# A helical minibinder against an archaeal ArsR family regulator

A tryptophan on a strand of the target, an archaeal ArsR family transcriptional regulator, was the most distinctive residue of the binding site. Around it lay a second tryptophan, several aliphatic side chains and a scattering of polar groups. The binder had 77 residues in four helices. All structures and outcomes described here were computed, and none was tested experimentally.

Target sequence: MKTLSDEEAEKFIMNILREKGKMKTGDVEKEMEKLGAKCPDESVRFLSMLRMKNKIKGKLSVEDKGWMWWI

Starting binder sequence: GKLSAKEYSKFKSILKDFSESDVYLAFLELTGNNEKMAKVGVSVHKQIKKNPGLREKLEKEFDKALKEAEKEEEKLN

Folding the sequences together gives this model.
Amino acid sequence: MKTLSDEEAEKFIMNILREKGKMKTGDVEKEMEKLGAKCPDESVRFLSMLRMKNKIKGKLSVEDKGWMWWI
Amino acid sequence: GKLSAKEYSKFKSILKDFSESDVYLAFLELTGNNEKMAKVGVSVHKQIKKNPGLREKLEKEFDKALKEAEKEEEKLN
């Protein structure tokens, strides 16, 4: 599997969230792995970038033991 | 600003329960983008994961570093 460009990784994450709804960071990482994408320690970077661009929402949840992400 | 007891409890839970990826972002959010504290949080988290028997000592070191960071903010005004 080739290293994804930033645009490709962001597109995959948005498609996953669009399809699956609200997800934990680890669940996004698992979905990326199912699609054969290698995101070298970088799903969090792309999630953070998408949040900064206002393309997705993210919230810290102590109850859920991590960050939750959604569109 | 100063951390309340509730905020200290949040940081301890994050250090214990969050994945490494989530710890950095959590500390940035809770400290108002204090990267120094976010890096401290990740470092303490890694040490707790590697050495569970030293958890209490590492949490005490985190508390000390946090108070030192608060004092540095006061000096800078």

Each variant was made from the best design so far and compared with it. Mutations always refer to the binder.

## Helix 2 and the tryptophan pair

D22R with A26L pushed predicted binding downward, leaving no reliable model of the complex. Binder D22 had hydrogen-bonded to target T25 beside G66 and the central tryptophan, W67, while binder A26 lay against target L60. Both replacements were larger and may have crowded the site, and arginine also reversed a charge. The starting design was retained.

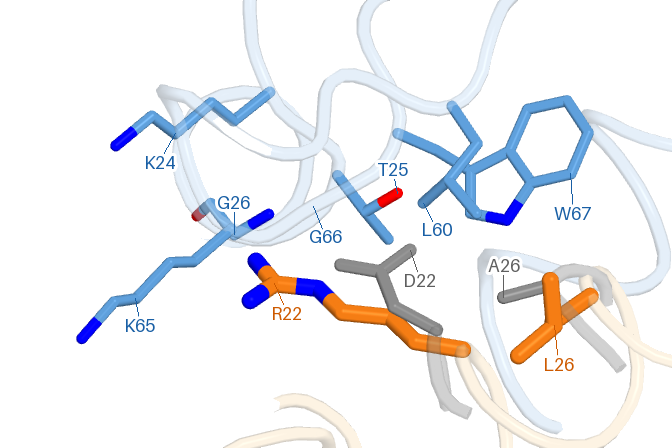
D22R and A26L near target T25, L60, G66 and W67, with old side chains in gray, new ones in orange and target residues in blue. Each close-up shows one of several predicted models, with close polar atoms joined by dashes; the text follows the consensus of the predictions, so the two can differ.

For F18L, S21A, A26P and E29D, the model expected binding to fall, and it could not place the binder with confidence. Binder F18, in the loop before helix 2, had rested against target L60, V62, K65 and G66, and S21 had only grazed the target. Binder E29 had formed a salt bridge with target R51. Aspartate may have been too short to keep it, and proline could have distorted the helix.

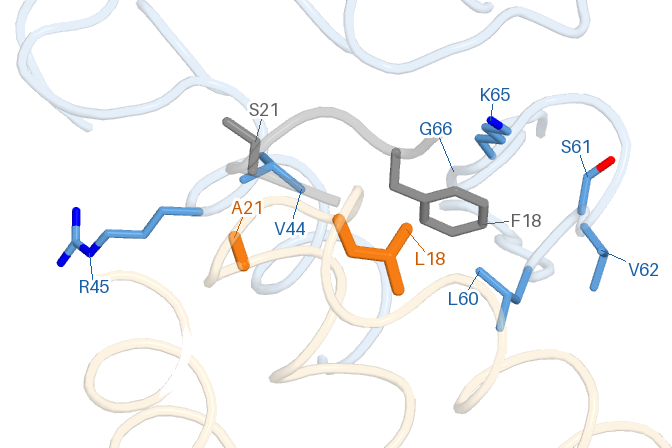
F18L and S21A with target V44, L60, V62, K65 and G66.

The prediction for D17E, F18D, S21W and L25S was a loss, again without a dependable complex. Binder D17 had touched target K65, and binder L25 had nestled against target V44, W67 and W69. Making both F18 and L25 small and polar probably gave up much of the hydrophobic contact.

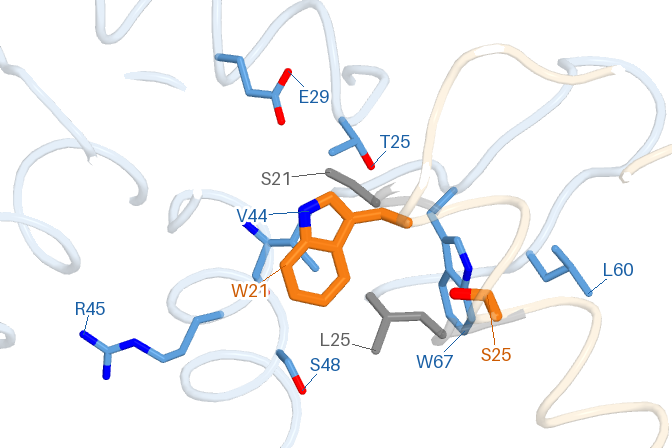
L25S and S21W, laid onto the earlier design's pose, with target E29, V44, S48 and W67.

The combination of S13A, D17Y, L25V and E29N hurt predicted binding and left the binder's placement uncertain. Binder S13 had merely brushed target V62. The likelier costs lay in helix 2, where valine offered less reach toward the target's tryptophans and asparagine had no charge to pair with target R51.

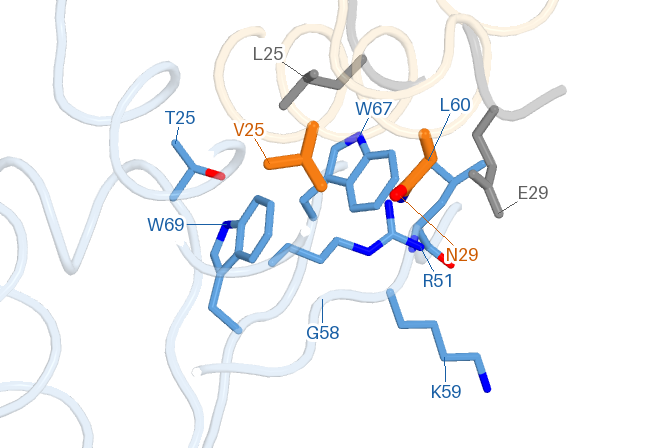
L25V and E29N, laid onto the earlier design's pose, with target R51, W67 and W69.

With S13N, A26S, E29F and V44I, the binder's modelled hold became tighter, and all four were carried forward. Binder F29 exchanged the salt bridge for contact with target S48, R51, W67 and W69, a setting suited to a ring that can lie against arginine and tryptophan. Binder S26, in place of the alanine that had touched target L60, hydrogen-bonded to target W67. Binder N13 and I44 made no lasting contact.

Elsewhere, binder F11 reached target L60, I14 reached V62, and D17 formed a salt bridge with K65, while binder F18 lost target V62 and binder L30 lost L60. The two helix 2 mutations were plausible sources of the gain, but neither was tested alone.

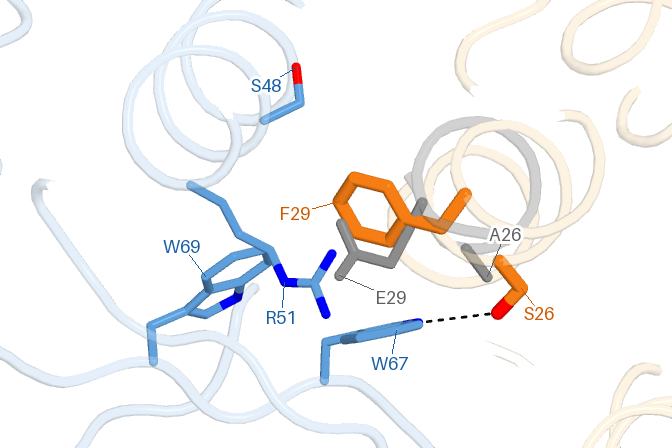
E29F and A26S, with the old binder laid onto the new pose, beside target S48, R51, W67 and W69.

## Helix 1 and the hydrophobic contacts beside it

Introducing L3V and F11Y left predicted binding essentially intact, and neither was kept. Binder position 3 lost a faint contact with target W67, while Y11 met target L60 as phenylalanine had. The salt bridge between binder D17 and target K65 disappeared, suggesting that it contributed little.

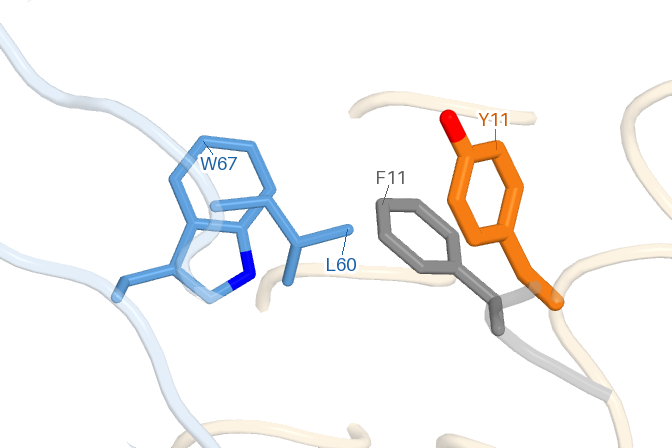
F11Y with target L60 and W67.

K2L, F18T, L25R and F29L pushed predicted binding sharply downward, with no trustworthy arrangement of the two chains. Binder K2 had lain outside the interface, but the other mutations removed two aromatic rings and put a charge where leucine had met target V44, W67 and W69.

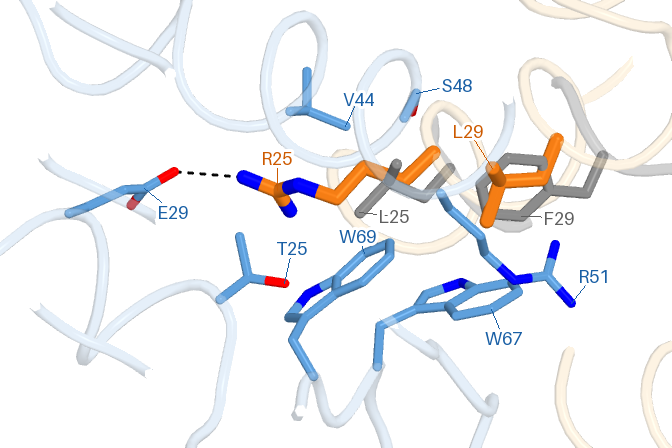
L25R and F29L with target V44, S48, R51, W67 and W69.

For K2L with F11L, the model expected binding to hold, and the best design so far stood. Binder L2 stayed clear of the target, so K2L was an unlikely cause of the preceding loss. Binder L11 kept the contact with target L60, which evidently did not require a ring.

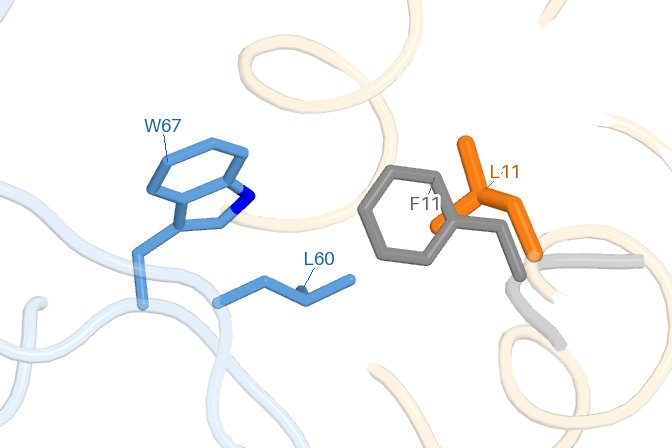
F11L with target L60 and W67.

The prediction for F11I with E20R was a gain, and both were adopted. Binder I11 no longer touched target L60, and position 20 had no stable contact before or after. Instead, binder K10 reached target L60, and binder N13 and F18 met V62. The contacts of binder I14 with target V62 and binder F29 with W69 were lost, as was the K65 salt bridge. Helix 1 may have settled differently, though the contacts did not clearly explain the gain.

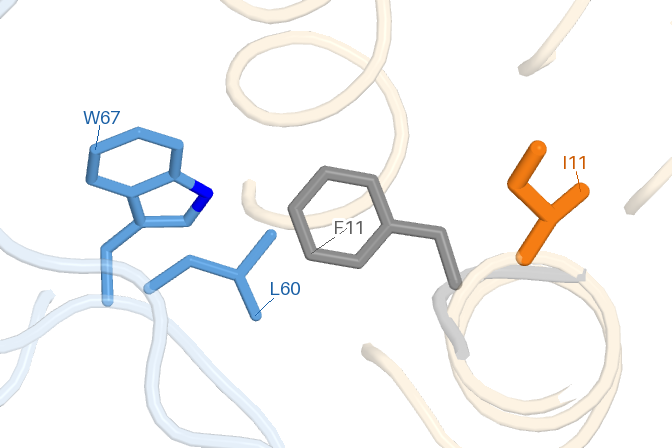
F11I with target L60 and W67.

## The centre of the interface

D17Y, Y24I, L25M and F29R together hurt predicted binding badly, and no credible complex emerged. Binder Y24 had touched target V44, and binder L25 had by then added target S48 to its neighbours. Arginine at position 29 would have brought a positive charge close to target R51 while removing the ring beside W67.

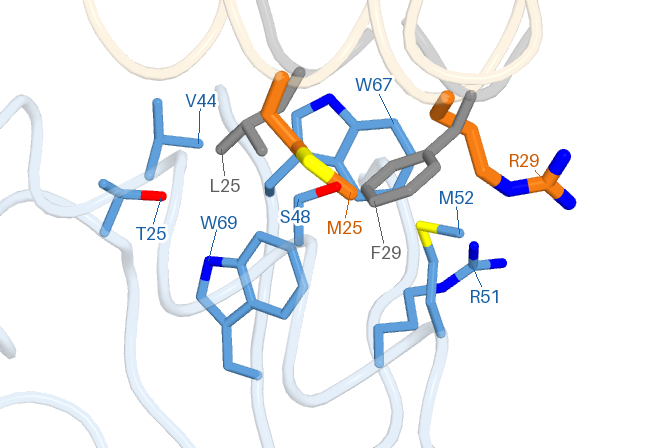
L25M and F29R with target V44, S48, R51, W67 and W69.

With I14F, L25I, L28D and F29M, the modelled hold became much looser and the binder's position indeterminate. Binder I14 had rested on target L60, and L28 had skimmed target S48. Positions 25 and 29 stayed hydrophobic, so shape may have mattered there, although the bulkier F14 or charged D28 could also have been responsible.

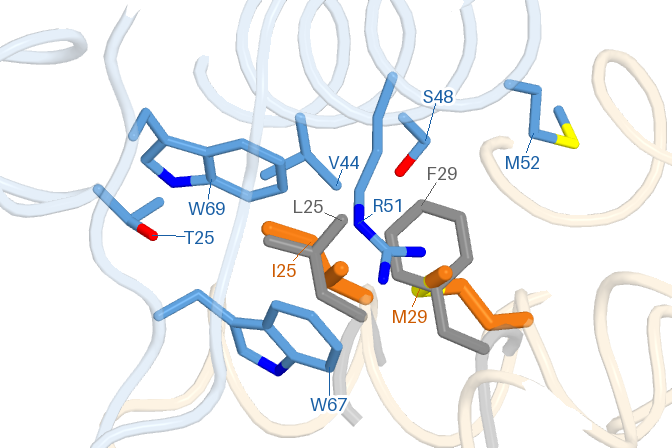
L25I and F29M with target V44, S48, R51, M52 and W67.

Introducing F18Y, S21Q, Y24F and F29Y lowered predicted binding greatly, leaving the complex poorly defined. Binder S21 had been hydrogen-bonded to target E29, a bond that the longer glutamine might not have reproduced. The other mutations only added or removed a hydroxyl, which hinted that even conservative substitutions could be costly in this region.

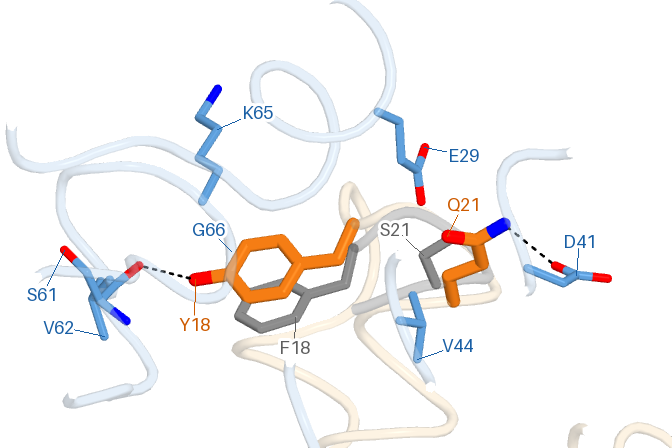
F18Y and S21Q with target E29, V62, K65 and G66.

F18V, Y24W, L25Q and F29R drove predicted binding far downward, without a convincing bound structure. Valine probably could not span the surface from target L60 to G66 as phenylalanine had, and the residues facing target W67 at binder positions 25 and 29 had become polar.

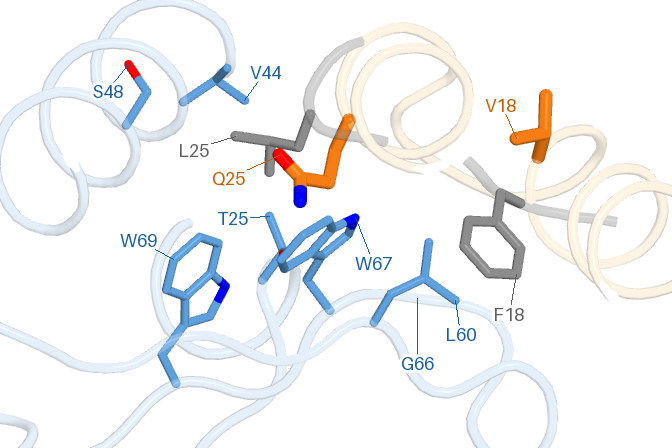
F18V and L25Q, laid onto the earlier design's pose, with target V44, L60, G66, W67 and W69.

## The rim and the scaffold

For Y8F, K10L, D17N and L66I, the model expected binding to rise substantially, and all four were carried forward. Binder positions 8 and 66 stayed off the target. Binder L10 only grazed target L60 and V62, whereas lysine had lain against L60. Binder N17 had a fainter contact with target K65 than aspartate, and N13 lost target V62. Removing a charge beside hydrophobic residues may have helped, but the contacts did not account for so large a gain.

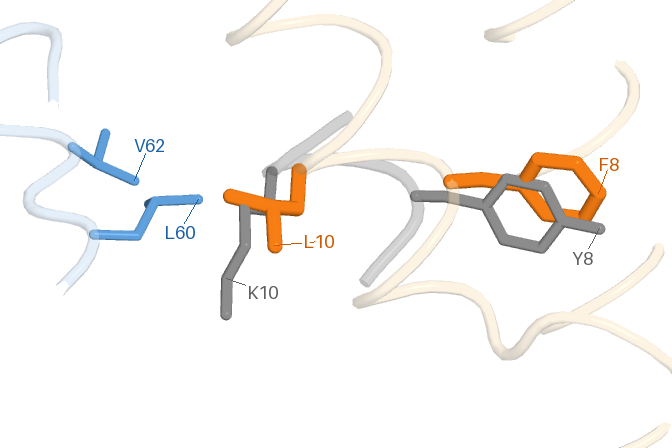
K10L and Y8F with target L60 and V62.

The prediction for K36I with E73D was a loss, and the pair was discarded. These positions, in binder helices 3 and 4, had no lasting target contact before or after, so the interface offered no explanation. An effect on the fold was possible, since aspartate favors helices less than glutamate does.

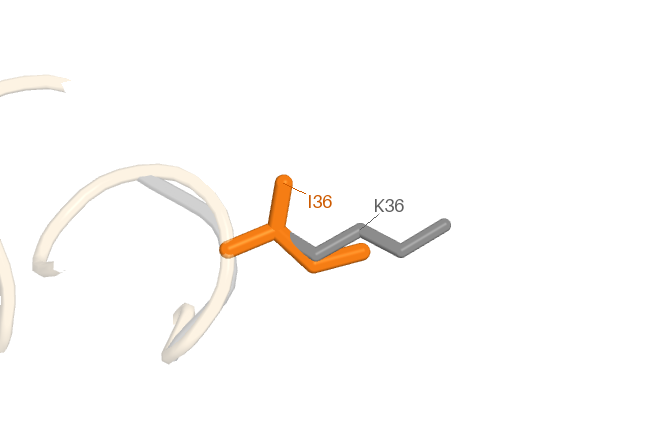
K36I, with no target residue close enough to be drawn.

K16F, T31S and N33G helped predicted binding and entered the best design so far. Binder positions 16 and 31 remained out of contact, and G33 only brushed target M52, against which asparagine had rested. Binder N13 regained target V62. Glycine may have eased the turn after helix 2, but the cause remained uncertain.

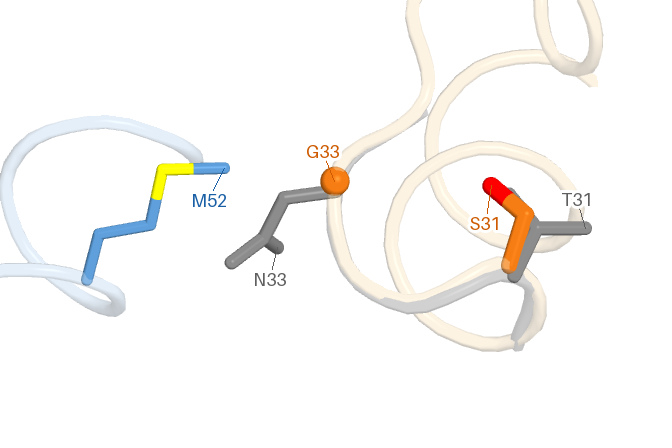
N33G and T31S with target M52.

## The loop and the polar contacts of helix 2

With N13H, F18L, D22R and F29Y, the modelled hold became much looser, and no reliable placement was found. Binder D22 had been hydrogen-bonded to both target T25 and the backbone of W67, an arrangement that a long, positive arginine was unlikely to preserve. Binder N13 at target V62 and both interface phenylalanines, of which F29 by then also reached target M52, were altered at the same time.

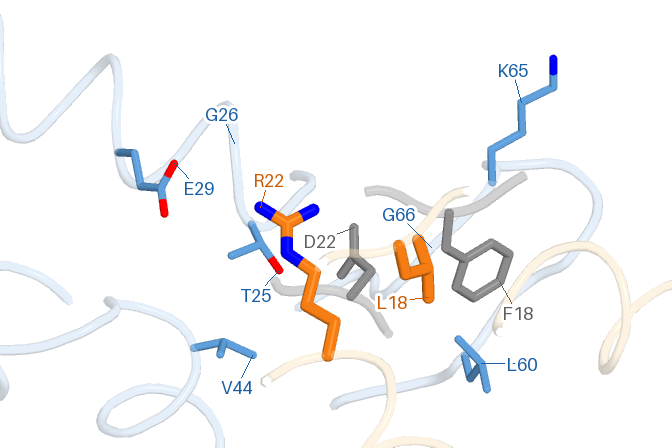
D22R and F18L with target T25, L60, K65 and G66.

Introducing F18Y, S21R, Y24S and S26W lowered predicted binding steeply and left the docking ambiguous. Binder S21 and S26 had hydrogen-bonded to target E29 and W67, respectively. Arginine could in principle have paired with that glutamate, but both replacements may have been too bulky, and S24 offered little surface to target V44.

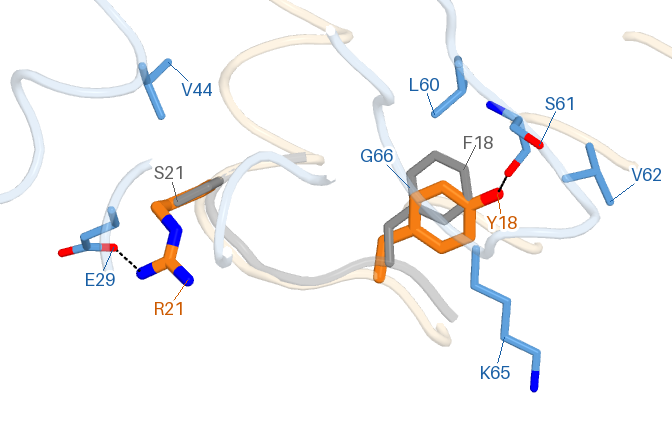
F18Y and S21R with target E29, L60, V62, K65 and G66.

F18M, S21Y, L25Q and L28G pushed predicted binding strongly downward, again with no dependable complex. Glycine removed the side chain that had come to rest on target M52 and may have weakened helix 2. The variant also gave up the ring of binder F18, the serine bonded to target E29 and the leucine beside the target's tryptophans.

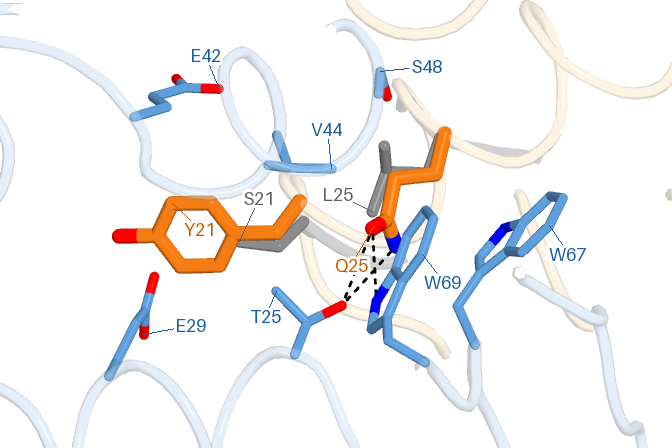
L25Q and S21Y with target E29, V44, S48, W67 and W69.

## What the target asks of a binder

The best design overall was the variant that added K16F, T31S and N33G. It had a confidently modelled interface and was predicted to bind far better than the starting design. It carried Y8F, K10L, F11I, S13N, K16F, D17N, E20R, A26S, E29F, T31S, N33G, V44I and L66I.

Final binder sequence: GKLSAKEFSLIKNILFNFSRSDVYLSFLFLSGGNEKMAKVGVSIHKQIKKNPGLREKLEKEFDKAIKEAEKEEEKLN

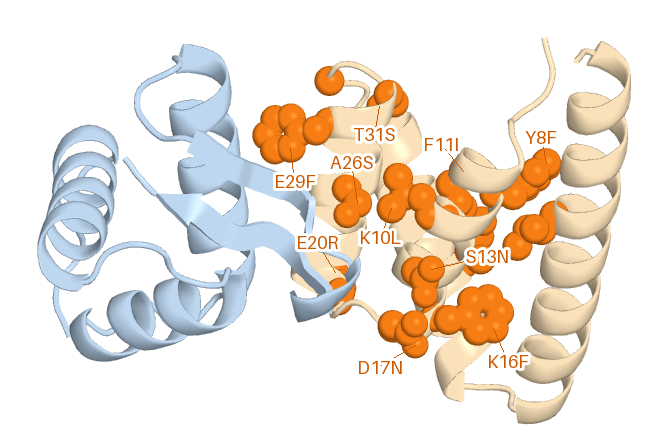
The whole final complex, with the target in pale blue, the binder in pale orange and the side chains that differ from the start as orange spheres.

The predictions favored three hydrophobic anchors on the binder: F18 against target L60, V62, K65 and G66; L25 against target V44, S48, W67 and W69; and F29 against target S48, R51, M52 and W67. Every variant that replaced one of them fared worse, even with similar side chains, although other mutations always came along and prevented individual blame.

Between the anchors, the models favored short polar side chains, with binder S21 bonded to target E29, D22 to target T25 and the W67 backbone, and S26 to target W67. At the edges, binder Y24 covered target V44, L28 met M52, L10 and I14 lay against L60, and N13 touched V62.

The predictions argued against bulky residues at binder positions 21, 22 and 26, polar residues at 25, and arginine facing target R51. Salt bridges to target R51 and K65 appeared dispensable. The computed gains came from fitting a phenylalanine and a serine beside target W67, together with changes to the rim and scaffold, while binder F18, S21, D22 and L25 were left in place.